# Tuning a minibinder against a reactive intermediate/imine deaminase

The target is a reactive intermediate/imine deaminase from Micrococcaceae.

Target sequence, which may cover only one domain: MRRLNAVSGVAAPRGAASPAVVANGFVFASGQVPLAVDTNEPPADFADQVRLVLSNLSATLEAAGSSLKHAVKITTFLTDPRLAEYNEVYAEVFGDELPARTTVMVAGGEFAIEVQCIAAVPGPDHTGGIRRIANAPGMAPVLGPYSQAVVANGFVFTSGQIPARSSMADQPEDFGGKVRQTLDNLESVLIEAGSGLDRVTKVTTYLTDPDQLDEYNGIYADFFGSCLPARTSCCVDIWDIALEIECIAVVAPEHGPEEPSRSGRTRDEVAGS

Starting minibinder, 74 residues: SEYREIFEELKKALREKQEEDGKISVEEAKKILEEFKDKFSDSEMKYFEKALEEHQDEDGFIEVEDILYLMFLQ

The predicted pose of the binder on its target:
Amino acid sequence: MRRLNAVSGVAAPRGAASPAVVANGFVFASGQVPLAVDTNEPPADFADQVRLVLSNLSATLEAAGSSLKHAVKITTFLTDPRLAEYNEVYAEVFGDELPARTTVMVAGGEFAIEVQCIAAVPGPDHTGGIRRIANAPGMAPVLGPYSQAVVANGFVFTSGQIPARSSMADQPEDFGGKVRQTLDNLESVLIEAGSGLDRVTKVTTYLTDPDQLDEYNGIYADFFGSCLPARTSCCVDIWDIALEIECIAVVAPEHGPEEPSRSGRTRDEVAGS
Amino acid sequence: SEYREIFEELKKALREKQEEDGKISVEEAKKILEEFKDKFSDSEMKYFEKALEEHQDEDGFIEVEDILYLMFLQ
């Protein structure tokens, strides 16, 4: 394990934090904010704030022996849904090497944007590389600059899944159906990544309505059965999206135990939604 | 918020012009976006127009709900 003390050209983290920690083939970077080392204020223009945040992240990852091209998971915290400005700069910076991404709206805070990153450390020959799943078969097209999942160093990191079937207009009407569809989408991404429901380590769920938590919990428990992962669930503003679910999983061994089939239960139930 | 109001107005405008299948021509979508140009930067407008072109079907149509997701919800 290696802890960075400082990153040349990047302001020190606000509060008691290392800029990044390197362990087990990953870089865990502290959240980046739109401050330069020699300023106390973010740029006035939001696109310039995004450029500065991603530049600070790049410098931090390089100092840790990684790069933006090795980023596997981005979590973005926004105070307003300025996604078009964010995505334009983001797509220019990442190009074709798109991490898995989750974006949430948060109330308050000092900055309009903060970006958290996990990146892979390149191997000695760069052959134990990163596998990116742009769009799992049979799922709605990805409409933003992100991968549905990224596989690195035996782990799968997924983007937030939403209750869309073939398009945003094609969703179950009721909340229970939306939950089932979102979990089915998560399972489809995991299978494409060489993982499965019985290999999920952590689930994070974003809900918009806390009164729906009991219904969510009932469907979630049935979906995972005896293979319950560690879980965090919270209510955030994700606008017209009823829920969003992401996870971290372990890649299955090629010849290991067969993954228990979850598709039979969920596919049979979803068919009537 | 100001962004929430813009979203609701744009959603209404697009849904008023959608066909029965929930689609709108990219040409008509661009006309509607032009009415909102004072609410967005030149850079944002360029991004939206590029996204519409990129995600249109072979007939030049796109689902209204996909437009809303592209602009605000991803």

The site is mostly loops, which carry target residues D80 to R82, L143, S167 to A169 and D237 to I241. Beside them lie a helical stretch, target L83 to E88, and strand residues such as target R101. The binder faces this surface mainly with helices 1, 3 and 4.

The structures and the effect of each mutation are computed, not measured. Each step mutates the running best, initially the starting design, and is compared with it.

## The polar rim

Step 1 is E65V, in helix 4, and the predicted affinity it confers trails that of the running best. Binder E65 rests against target M168 and A169, and a short, branched valine may cover them less well or suit the helix poorly. The variant cannot be placed reliably on the target, so these explanations are tentative.

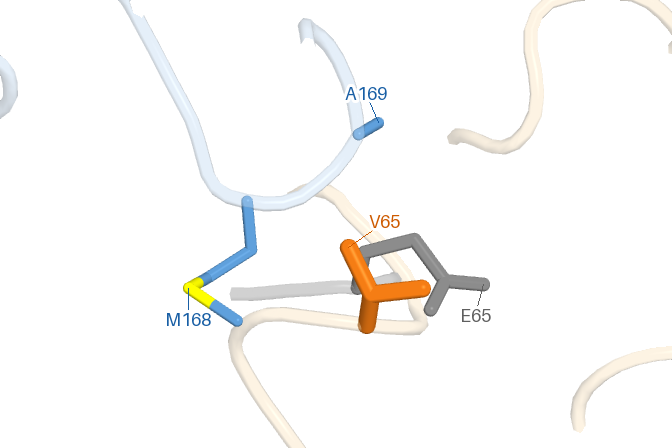
E65V near target M168 and A169, with the old side chain gray, the new one orange and target residues blue. These views use one predicted model apiece and draw its polar contacts as dashes; the text follows the consensus of the predictions, so the two can differ.

Step 2 is K11H, in helix 1. Put simply, the binder is predicted to stick about as tightly as before. The lysine forms a salt bridge with target D240, whereas histidine finds no lasting partner. The bridge seems to contribute little, as is common for charge pairs exposed to water. The binder keeps K11.

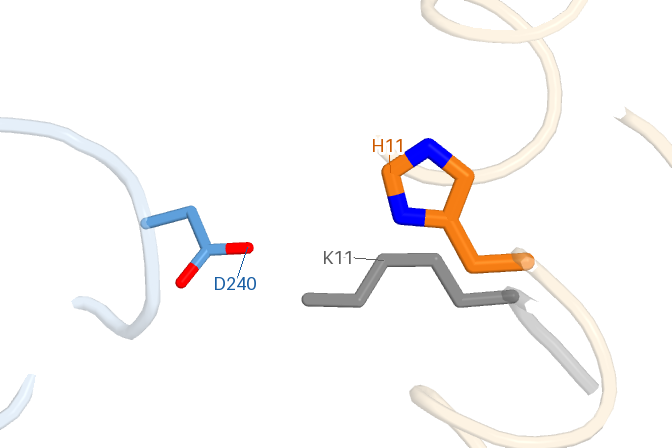
K11H beside target D240.

Step 3 is S41D, in a binder loop. As far as predicted binding goes, it is roughly neutral. Serine only grazes target E85, and aspartate puts a negative charge near that glutamate. Any repulsion appears to be tolerated at so marginal a contact, but nothing is gained, and serine stays.

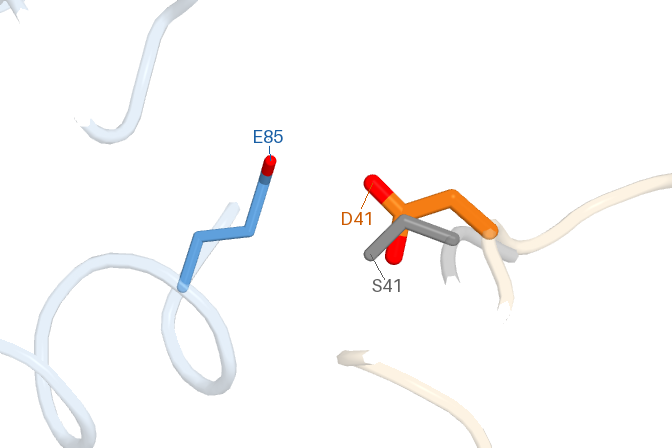
S41D beside target E85.

## Around target W239

Step 4 is F72L, in helix 4, and its modelled affinity falls below that of the running best. Binder F72 lies against target W239, pairing one aromatic side chain with another. Leucine is hydrophobic but lacks the broad ring, which may be the cost. No dependable arrangement of the complex emerges to confirm this.

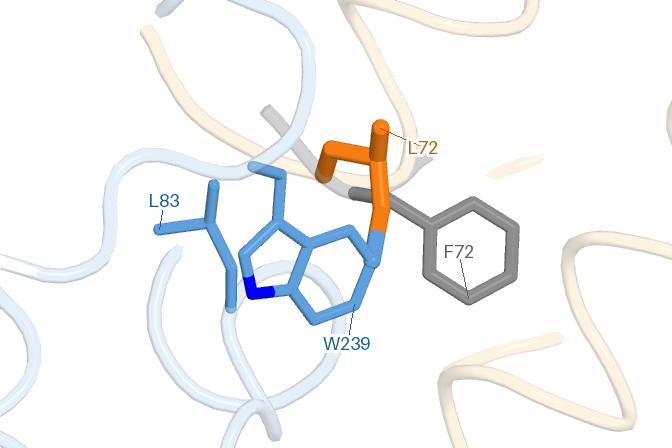
F72L with target L83 and W239.

Step 5 is F7M, in helix 1, which leaves the binder sticking much as before in the prediction. Phenylalanine contacts target W239 and D240, while methionine contacts target P81 and W239. Elsewhere, binder S41 gains a hydrogen bond to target E85 and binder Q74 meets target L83, but binder Y3 loses its contact with target D80 and its hydrogen bond to target R82. These shifts may cancel out, and the mutation is not kept.

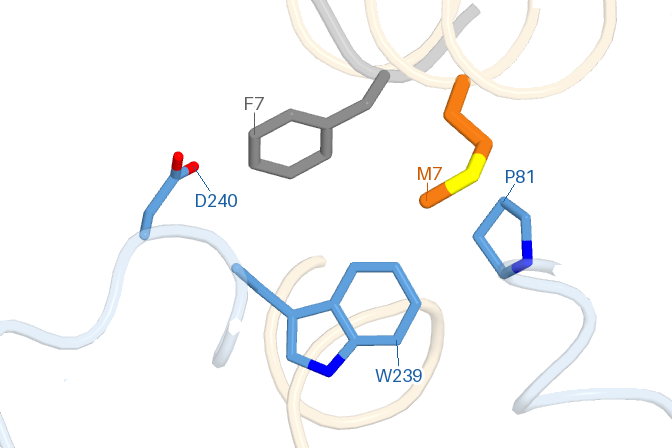
F7M with target P81, W239 and D240.

Step 6 is F7Y, at the same position. For predicted binding it is beneficial, and it joins the running best. Tyrosine preserves the ring's contacts with target W239 and D240, and its hydroxyl adds a hydrogen bond to that aspartate. Binder Y3 loses the same interactions as in step 5, so the new bond is the likeliest source of the gain.

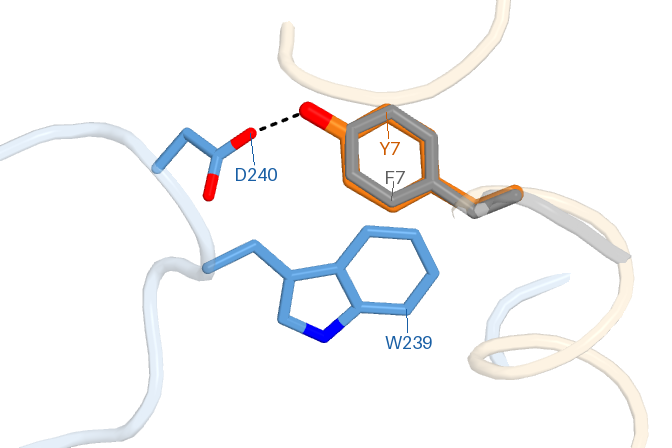
F7Y with target W239 and D240.

Step 7 is R4G, also in helix 1, and the computed affinity trails that of the running best. In that design, binder R4 forms a salt bridge with target D237 and leans on target W239. Glycine loses the bridge and hardly reaches the tryptophan, and its flexibility may also loosen the helix. A new hydrogen bond from binder Q74 to target R101 does not make up the difference.

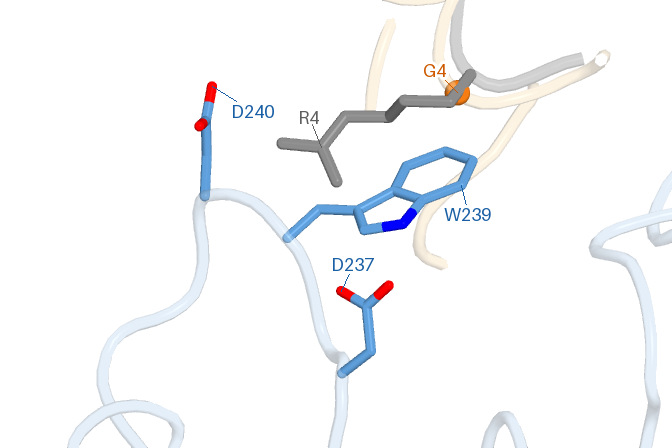
R4G with target D237, W239 and D240.

Step 8 is F72M. Put simply, it is expected to make the binder stick less tightly. Methionine still contacts target W239, binder K46 gains a salt bridge with target E88, and binder L70 meets target L143, so the contacts alone do not explain the decline. Taken with F72L, it suggests that this position prefers a flat aromatic ring to an aliphatic chain.

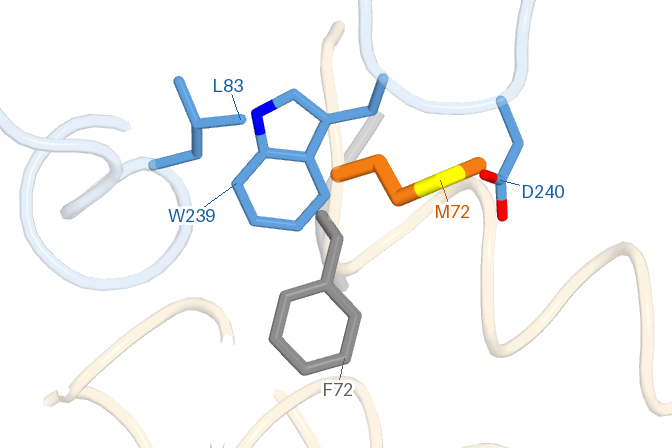
F72M with target L83, W239 and D240.

## From the periphery to target M168

Step 9 is K39L, in helix 2. As far as modelled binding goes, it is about neutral. Neither lysine nor leucine engages the target consistently, which probably explains why removing the charge matters so little. The lysine remains.

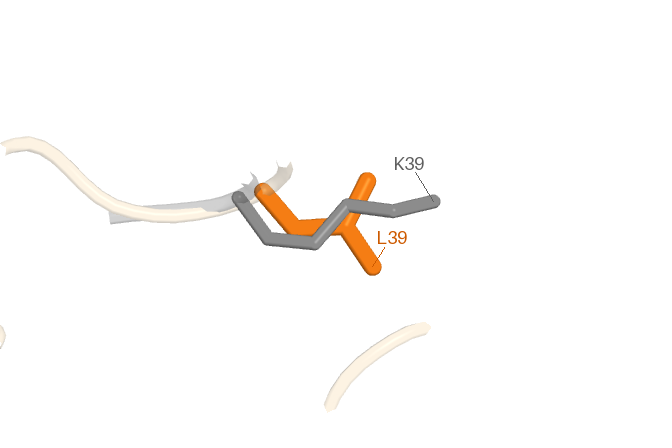
K39L, with no target residue near enough to draw.

Step 10 is D66A, in helix 4. The predicted affinity it confers exceeds that of the running best, and it is carried forward with F7Y. Aspartate touches target L143 and hydrogen-bonds to the backbone of target M168, whereas alanine simply nestles against that methionine. Binder E63 gains hydrogen bonds to the backbone of target M168 and A169, and binder Y3 regains contact with target D80.

Alanine favors helices and avoids placing a charge among hydrophobic side chains, and it may also let binder E63 settle against the loop. Giving up a hydrogen bond can pay when a neighbor takes over the job.

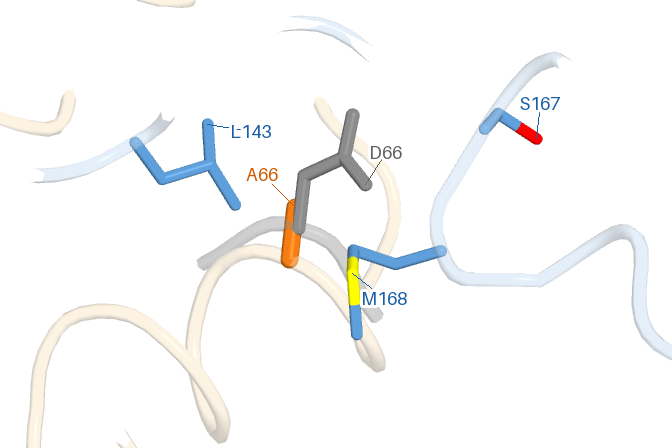
D66A with target L143, S167 and M168.

## Across the binding face

Step 11 combines Y7L/E44A, in helices 1 and 3, and the pair is predicted to loosen the binder's grip. Leucine touches target P81, giving up tyrosine's contacts with target W239 and D240, including the hydrogen bond. Alanine removes a negative charge near target E85, but only brushes target A84 and E85, where glutamate sat snugly.

Among other shifts, binder S1 bonds to target D80, binder E8 moves from near target D240 onto target W239, and binder Q74 loses its bond to the backbone of target G144. Either mutation could contribute to the decline.

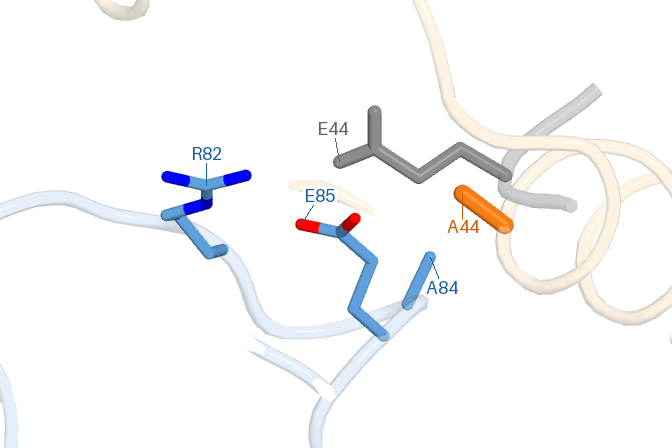
E44A with target R82, A84 and E85.

Step 12 combines E63Q/L73R, in strand 2 and helix 4. For predicted binding, the pair is severely detrimental. Glutamine stays against target A169 but loses glutamate's hydrogen bonds to target S167 and the backbone of target M168 and A169. Arginine retains leucine's contacts with target W239 and I241, contacts target I238 and bonds to its backbone, and forms a salt bridge with target E244.

New polar bonds may not repay the cost of pulling a charge out of water into hydrophobic surroundings. The lost loop bonds are just as plausible a cause, and this step cannot separate the two.

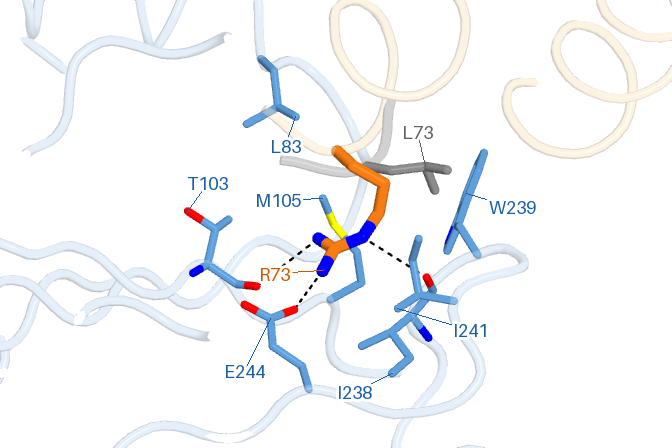
L73R among target residues including I238, W239, I241 and E244.

Step 13 is Y7M, and its expected affinity trails that of the running best. Methionine still reaches target W239 but neither touches nor bonds to target D240. This fits the earlier comparisons, in which methionine roughly matches phenylalanine and tyrosine surpasses it. The hydroxyl appears to be what sets tyrosine apart.

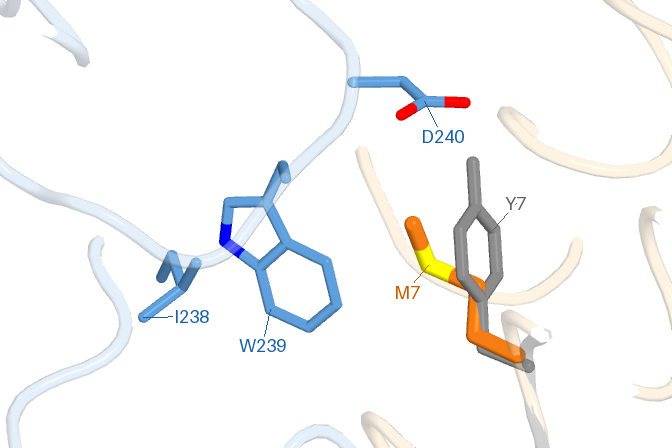
Y7M with target I238, W239 and D240.

Step 14 combines S43K/Q74N, in helix 3 and at the binder's C terminus. Put simply, the pair is predicted to make the binder stick more tightly, and both mutations are kept. Serine hydrogen-bonds to target E88, while lysine only skims it, although their opposite charges may still attract. Binder Y3 also loses touch with target R82.

At binder position 74, the shorter asparagine keeps a bond to the backbone of target L143, lets go of target L83 and G144, and gains a hydrogen bond to target N87. The backbone hydrogen bond with target T103 gives way to one with target R101. This network may seat the terminus better, but neither mutation is tested alone.

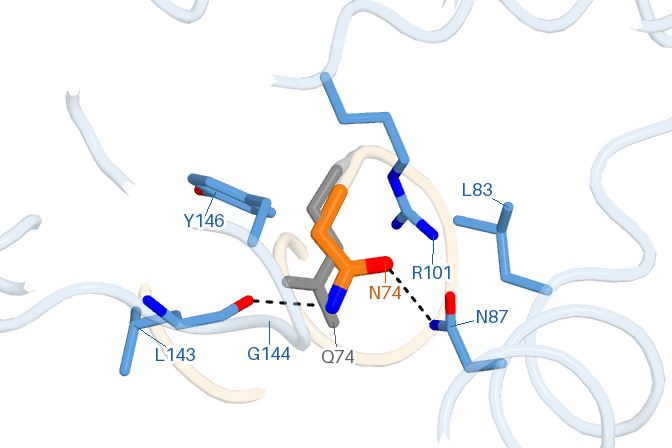
Q74N among target residues including N87, R101, L143 and G144.

## The whole interface

The best design carries F7Y/S43K/D66A/Q74N, and its predicted binding is far better than that of the start.

Its sequence: SEYREIYEELKKALREKQEEDGKISVEEAKKILEEFKDKFSDKEMKYFEKALEEHQDEDGFIEVEAILYLMFLN

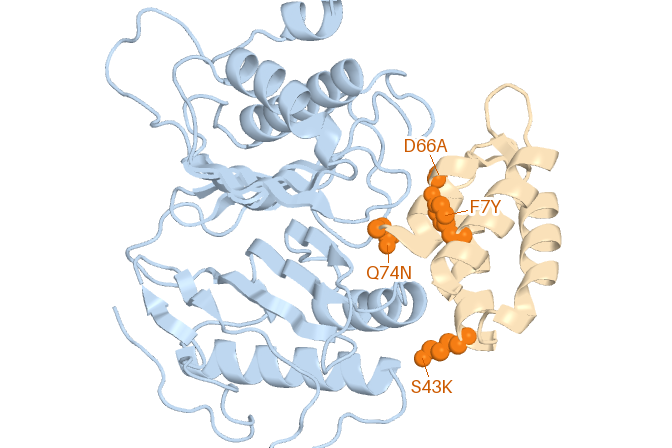
The final complex, with the target pale blue, the binder pale orange and the side chains that differ from the start as orange spheres.

The predictions favor a binder that surrounds target W239 with large side chains: arginine at position 4, which also pairs with target D237, tyrosine at 7, which also bonds to target D240, and phenylalanine at 72. Beside target M168, they favor a small alanine at binder position 66 and glutamate over valine at 65. Evidence from paired mutations alone supports binder K43 with N74, and keeping binder E63 with the hydrophobic L73. Binder Y47 and F48 on the target helix, and binder Y69 among the hydrophobic loop residues, also make up the modelled interface but are untested.

The substitutions tried at binder positions 11, 39 and 41 matter little. The predictions disfavor glycine at 4, aliphatic replacements for the tyrosine at 7 or the phenylalanine at 72, and especially removing the charge at 63 while adding one at 73.